Designing a small helical binder for a DUF2769 protein

A cysteine in a loop of the target offers its backbone for hydrogen bonding, with an isoleucine and several tyrosines nearby. This site belongs to a DUF2769 domain-containing protein from Methanobrevibacter arboriphilus, and an 84-residue minibinder faces it with helices 1 and 3. Every structure and outcome here is computed, and none is measured.

Target sequence: MTEIEFNIENLQKCQCPKCMVQDKSECAQKGFKMLPQIIEEMNKGNMPNPKEIPGIYCATGTTLCKDLNYDETCNCINCQIYFENKLNEKEPGQYYCQNGKTE

Starting binder: PSKKERELMIRSLAQTINSILRIITKVIKNASDKDLRRVARIAFRIMKILEDILRAQGDSPDVRWALRQIRHVKRVVRRRLASQ

This is the structural model for those sequences.
């Protein structure tokens, strides 16, 4: 599969909230705190704009936040979504938050 | 070992190497200006050893991933040195 679905299951598996690249970003952490409410709305059938959702950048593309620290090591190799979708075999493979989703 | 077992072992190695790289990045970030050159020299030696270990595994996606991450950390260390 070449496209990762934007859905509740994958949002819950996503490791971006615990990634060191995201850790010190006030913008990213504020968004991650809203994630439970976003999931609740999705359960009601209210689909958000994927571009505005923090995390799961392998599915949604480049973050809107501008205060990430890309000097930190990428954590994608520890993510279940990454291996389930064989992203280690595809470009960009790292720093989806910066580089965007696999094309 | 089976093909899948070897793939999982290489993945575990790459994950471990990435954890080591995270430590190196933290140490370089926190190093005093006085100690930076010495700490960076040690970091480059460690990364060379990690590269050799990875290359000994043969070519595979997880090996390539980890080698790219090492290259990234080398750039971070060089940037920190240049800011002296």
């Amino acid at each position: 599969m070449t496209e990762i679905e934007f859905n509740i299951e994958n949002l819950q598996k996503c490791q971006c909230p615990k990634c060191m690249v995201q850790d010190k970003s006030e913008c990213a952490q504020k968004g991650f705190k809203m994630l439970p409410q976003i999931i609740e709305e999705m359960n009601k059938g209210n689909m958000p704009n994927p571009k505005e959702i923090p995390g799961i950048y392998c599915a949604t593309g480049t973050t809107l936040c501008k205060d990430l620290n890309y000097d930190e090591t990428c954590n994608c190799i520890n993510c279940q979504i990454y291996f389930e979708n064989k992203l280690n075999e595809k470009e960009p493979g790292q720093y989806y938050c910066q580089n965007g989703k696999t094309e | 070992p089976s093909k899948k077992e070897r793939e999982l072992m290489i993945r575990s190695l790459a994950q471990t190497i990435n954890s080591i790289l995270r430590i190196i990045t933290k140490v370089i970030k926190n190093a005093s200006d006085k100690d930076l050159r010495r700490v960076a020299r040690i970091a480059f030696r460690i990364m060379k050893i990690l590269e050799d270990i990875l290359r000994a595994q043969g070519d595979s996606p997880d090996v390539r991933w980890a080698l790219r991450q090492i290259r990234h950390v080398k750039r971070v260390v060089r940037r920190r040195l240049a800011s002296q």

Substitutions are always in the binder. Each variant is built on the best design so far and compared with it.

Q: Binder Arg11 rests on target Phe83, Arg22 hydrogen-bonds to target Thr73 and Asn75, Arg68 grazes target Gln94, and His72 hydrogen-bonds to target Tyr70 and Tyr95. Can Arg11→Lys + Arg22→His + Arg68→Asn + His72→Phe be regarded as beneficial?

A: No, it is predicted to be very detrimental, and no reliable complex emerges. Phenylalanine cannot make histidine's hydrogen bonds, which may contribute.

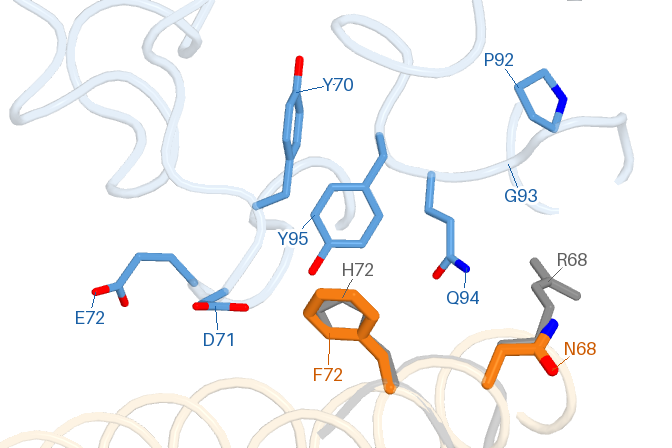
His72→Phe and Arg68→Asn near target Tyr70, Gln94 and Tyr95, with old side chains gray, new ones orange and target residues blue. In every panel, a dashed line is a polar contact in that particular model; the text follows the consensus of the predictions, so the two can differ.

Q: Binder Gln15 hydrogen-bonds to the backbone of target Ile77, Thr25 brushes target Asp71 to Thr73, and Val76 leans on target Asp71. Should Gln15→Leu + Thr25→Ile + Val76→Pro be avoided?

A: Yes, predicted binding drops. Leu15 meets target Ile77 and Asn78, Ile25 reaches target Glu72, and Pro76 still touches target Asp71. The added packing probably cannot offset a lost hydrogen bond and a proline within helix 3.

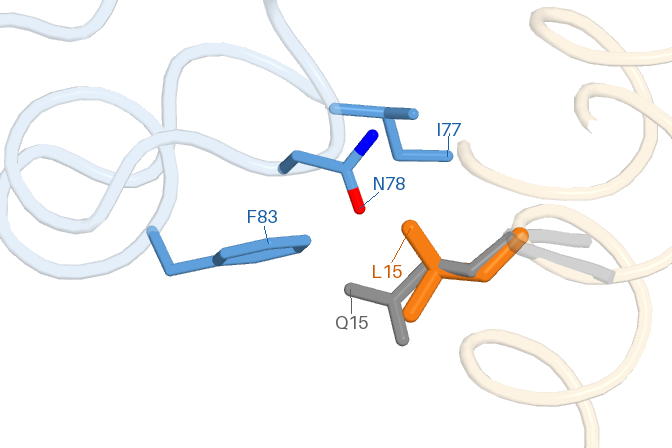
Gln15→Leu beside target Ile77, Asn78 and Phe83.

Q: Binder Lys29 forms a salt bridge with target Glu72, while Arg11 and Val76 touch target Phe83 and Asp71. Is Arg11→Lys + Lys29→Ile + Val76→Arg a tighter or a looser binder?

A: Far looser, by prediction, with no credible pose. Isoleucine cannot pair with glutamate's charge, one plausible cause.

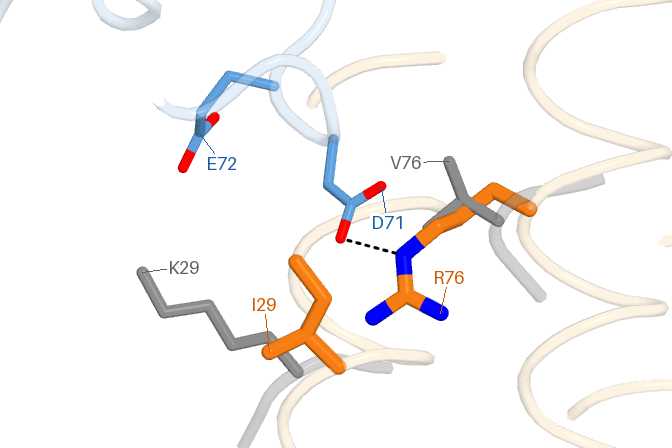
Val76→Arg and Lys29→Ile near target Asp71 and Glu72.

Q: Binder Thr25 skims the target, Pro61 sits against target Asn88 and Glu89, and Arg79 makes a salt bridge with target Asp71. Would Thr25→Ser + Pro61→Leu + Arg79→Phe bind more tightly or more loosely?

A: Much more loosely, the prediction says. Ser25 remains marginal and Leu61 keeps proline's partners, but Phe79 finds no lasting contact. The missing charge pair is the likeliest explanation.

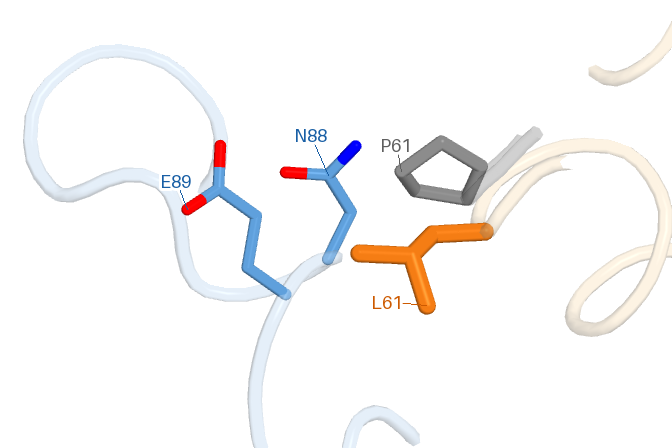
Pro61→Leu beside target Asn88 and Glu89.

Q: In helix 1, Arg11 lies on target Phe83, while Leu21 and Thr25 just reach target Thr73. What happens to binding with Arg11→Gln + Leu21→Lys + Thr25→Phe?

A: Predicted binding decreases sharply, and the binder cannot be placed reliably. Glutamine may cover the phenylalanine ring less well than arginine's long, flat-tipped side chain.

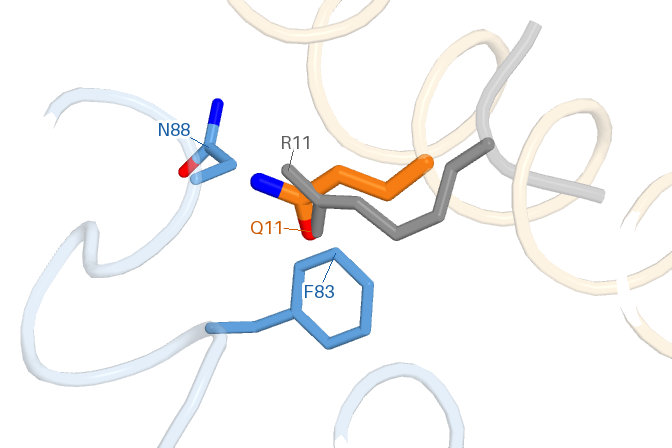
Arg11→Gln near target Phe83 and Asn88.

Q: Binder Ala14 and Leu21 lightly touch target Ile77 and Thr73. Gln69 and His72 hydrogen-bond to target Tyr95 and to the backbone of target Cys74 and Tyr70, respectively. Ala14→Gln + Leu21→Ile + Gln69→Glu + His72→Gln would impair recognition. True?

A: True, modelled recognition suffers badly and the pose is uncertain. Glutamate lacks glutamine's hydrogen-bond donor and brings negative charge toward an acidic loop, which could matter.

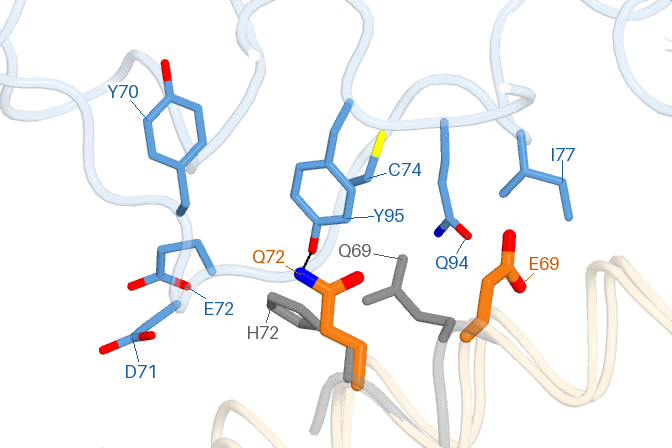
Gln69→Glu and His72→Gln near target Tyr70, Cys74 and Tyr95.

Q: Binder Trp65 nestles among target Cys74, Ile77, Tyr82 and Gln94, hydrogen-bonding to target Tyr82, Gly93 and Gln94. Gln15 holds target Ile77, His72 holds target Tyr70 and Tyr95, and Val73 grazes target Thr73. Is Gln15→Tyr + Trp65→Asn + His72→Tyr + Val73→Arg beneficial?

A: No, it is computed to be highly detrimental. Arg73 gains hydrogen bonds to target Asp71 and Tyr95, but Tyr15 and Tyr72 each give one up, and binder Gln69 releases target Cys74. Asn65 keeps only its bond to target Tyr82, probably leaving the pocket underfilled.

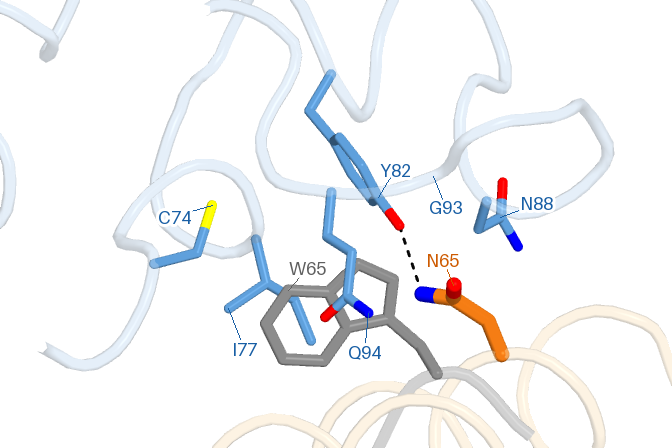
Trp65→Asn among target Cys74, Ile77, Tyr82 and Gln94.

Q: Binder Gln15, Gln69 and His72 hydrogen-bond to the target backbone at Ile77, Cys74 and Tyr70, respectively. Should Gln15→Asn + Gln69→Asn + His72→Tyr be avoided?

A: Yes, predicted binding falls steeply, leaving no dependable pose. Asparagine retains the amide but is a carbon shorter, so it may not reach.

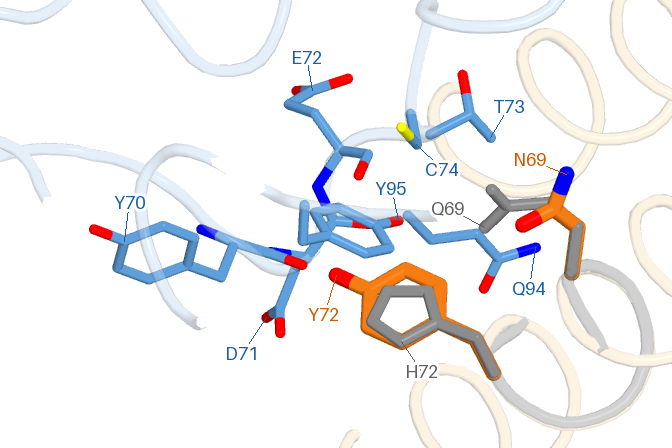
His72→Tyr and Gln69→Asn, overlaid on the earlier design's pose, near target Tyr70, Cys74 and Tyr95.

Q: Binder Asn18 hydrogen-bonds to the backbone of target Cys74 and lies against target Ile77, which Ala14 grazes. Arg11 and Val76 touch target Phe83 and Asp71. Is Arg11→Leu + Ala14→Ser + Asn18→Tyr + Val76→Leu tighter or looser?

A: Much looser in the model, which finds no convincing arrangement. Tyrosine may be too bulky so close to the target backbone.

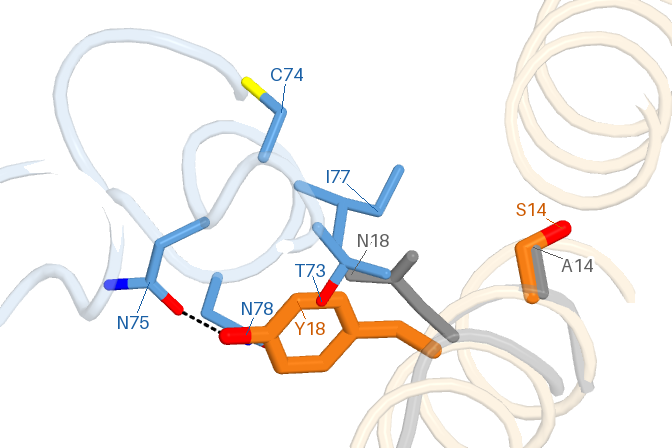
Asn18→Tyr and Ala14→Ser near target Cys74 and Ile77.

Q: Binder Arg11 covers target Phe83, Leu21 brushes target Thr73, and Lys29 pairs with target Glu72. Could you tell me whether Arg11→Gln + Leu21→Pro + Lys29→Ala binds more tightly or more loosely?

A: Far more loosely, by prediction, without a settled pose. Alanine removes the charge pair, and proline may kink helix 1.

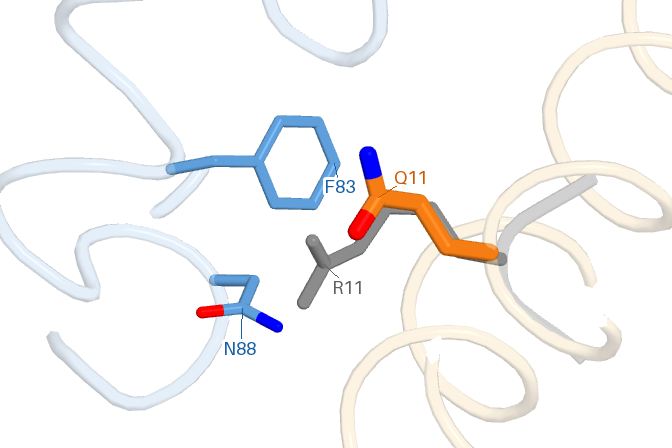
Arg11→Gln beside target Phe83 and Asn88.

Q: Binder Arg11 and Gln15 contact target Phe83 and Ile77, and Trp65 occupies the pocket by target Tyr82. What happens with Arg11→Pro + Gln15→Asp + Trp65→Tyr?

A: Computed binding decreases greatly, and no trustworthy complex forms. Proline and aspartate both tend to destabilize helices, so this says little about tyrosine itself.

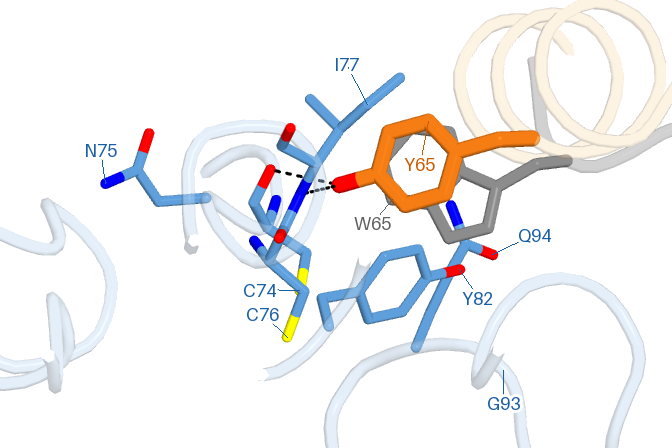
Trp65→Tyr among target Cys74, Ile77, Tyr82 and Gln94.

Q: Binder Arg11 meets target Phe83, Lys29 pairs with target Glu72, and Val73 skims target Thr73. Arg11→Asn + Lys29→Val + Val73→Trp would impair recognition. True?

A: True, predicted recognition is severely impaired, and the placement is unclear. Helix 1 presumably loses its hold at both ends of the interface, and tryptophan may crowd the target loop.

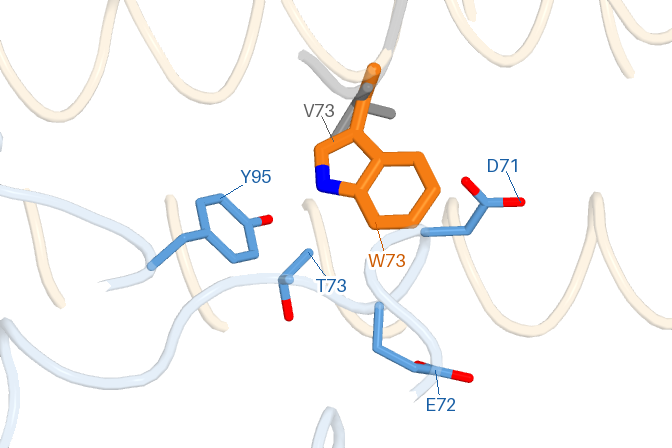
Val73→Trp, overlaid on the earlier design's pose, near target Asp71, Thr73 and Tyr95.

Q: Binder Ile42, in helix 2, and Ile70, in helix 3, make no regular target contact, while Trp65 both packs and hydrogen-bonds in its pocket. Can Ile42→Thr + Trp65→Phe + Ile70→Thr be regarded as beneficial?

A: Yes, the predicted benefit is large, and this becomes the best design so far. Phe65 loses the hydrogen bonds but still presses on target Cys74, Ile77, Tyr82 and Gln94. Binder Arg68 now lies against target Gln94, Gln69 shifts its packing from target Thr73 to Cys74, and His72 trades packing on target Tyr95 for a bond to the backbone of target Asp71. The smaller ring may seat helix 3 better, although the threonines, which stay off the target, could also contribute.

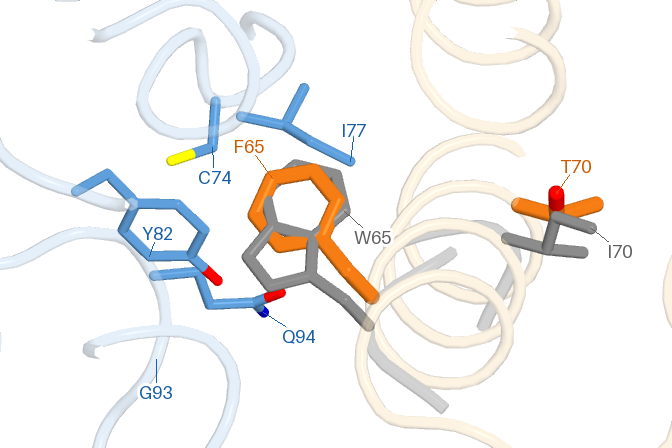
Trp65→Phe and Ile70→Thr, with target Cys74, Ile77, Tyr82 and Gln94.

Q: Binder Arg22 now rests on target Met20, Thr25 grazes the target, Lys26 has no steady partner, and Asp62 hydrogen-bonds to target Asn88. Should Arg22→Gln + Thr25→Val + Lys26→Ala + Asp62→Asn be avoided?

A: No, it boosts predicted binding and is carried forward. The substituted positions keep the same contacts, and binder Ala14 settles against target Ile77. Removing a negative charge near target Glu89 might help, but the contacts do not clearly explain the gain.

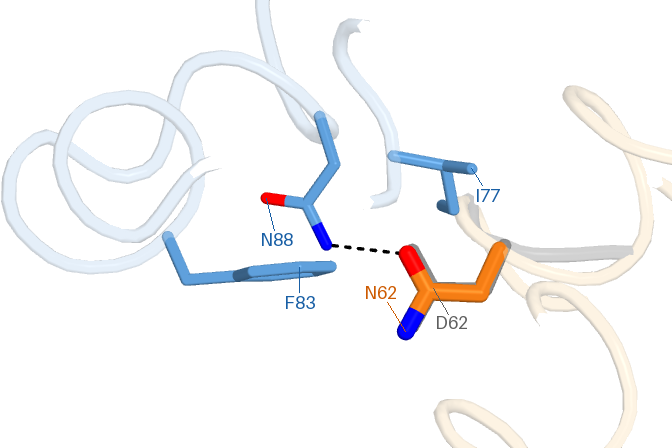
Asp62→Asn with target Ile77, Phe83 and Asn88.

Q: Binder Arg68 hydrogen-bonds to target Gln94, Gln69 links target Cys74 and Tyr95, and Arg79 pairs with target Asp71. Is Arg68→Lys + Gln69→Val + Arg79→His tighter or looser?

A: Looser, the model predicts. Lys68 bonds to the backbone of target Pro92 instead, Val69 merely touches target Thr73, and His79 loses contact. The lost hydrogen bonds and salt bridge probably outweigh new contacts from binder Phe65 to target Gly93 and Gln94.

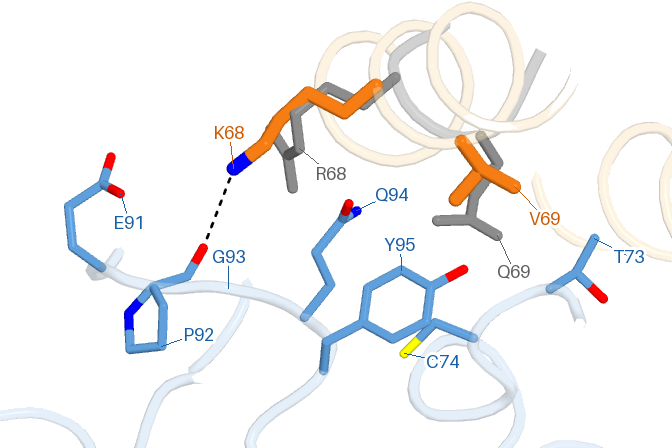
Gln69→Val and Arg68→Lys near target Thr73, Pro92, Gln94 and Tyr95.

Q: Binder Ser19 and Val39 have no steady target partners, while Lys29 pairs with target Glu72. Would Ser19→Ala + Lys29→Pro + Val39→Ala bind more tightly or more loosely?

A: Much more loosely, by prediction, with no reliable pose. Proline removes the salt bridge and may distort helix 1, though the alanines could also affect the fold.

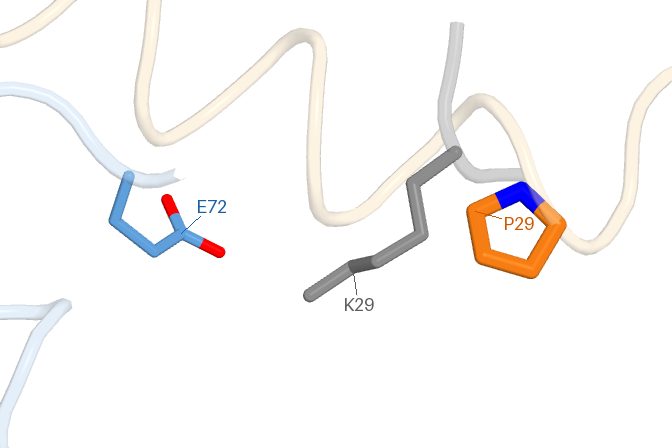
Lys29→Pro, overlaid on the earlier design's pose, near target Glu72.

Q: Binder Gln15 and Asn18 hydrogen-bond to the target backbone, Phe65 fills the pocket, and Val76 touches target Asp71. What happens with Gln15→Leu + Asn18→Ile + Phe65→Val + Val76→Arg?

A: Predicted binding decreases heavily, and no credible complex remains. Leucine and isoleucine cannot replace the amides' hydrogen bonds, and valine is probably too small for the pocket.

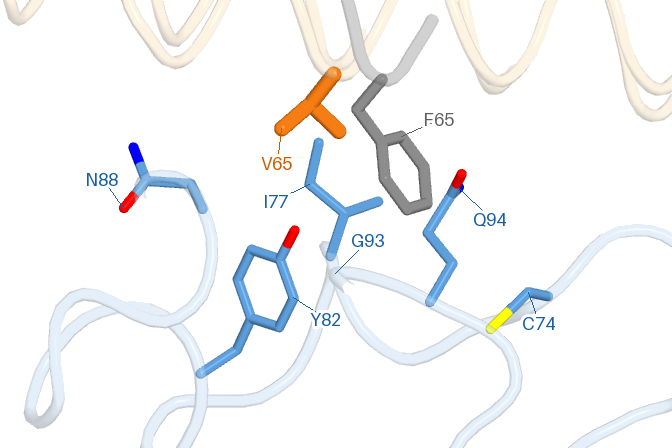
Phe65→Val among target Cys74, Ile77, Tyr82 and Gln94.

The best design overall carries Arg22→Gln + Thr25→Val + Lys26→Ala + Ile42→Thr + Asp62→Asn + Trp65→Phe + Ile70→Thr. It is predicted to bind far better than the start, with a confidently modelled interface.

Final binder: PSKKERELMIRSLAQTINSILQIIVAVIKNASDKDLRRVARTAFRIMKILEDILRAQGDSPNVRFALRQTRHVKRVVRRRLASQ

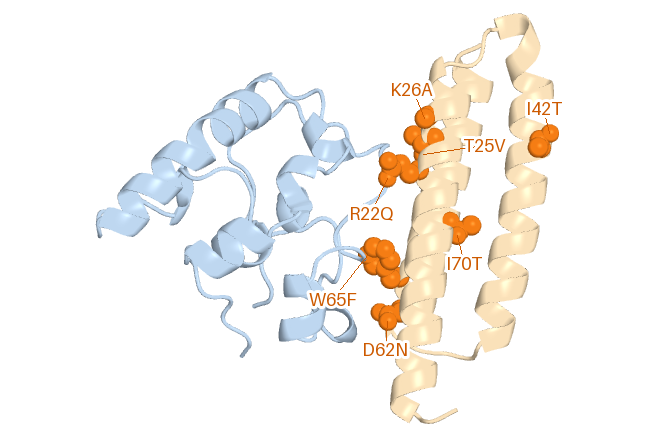
The final complex, with the target pale blue, the binder pale orange and side chains that differ from the start as orange spheres.

Because substitutions always came in groups, each preference is an inference. The predictions favor phenylalanine at binder position 65, in the pocket of target Cys74, Ile77, Tyr82 and Gln94. Around it they favor polar side chains that reach the target backbone: Gln15 to target Ile77, Asn18 and Gln69 to target Cys74, and His72 to target Tyr70 and Asp71, with Gln69 and His72 also bonding to target Tyr95.

At the edges, they favor positive Lys29 and Arg79 opposite target Glu72 and Asp71, Arg11 on target Phe83, Arg68 on target Gln94, and Asn62 by target Asn88. They disfavor new prolines within the helices, small residues at binder position 65, removal of the salt bridges, and shorter or hydrophobic replacements for the amides that hold the target backbone.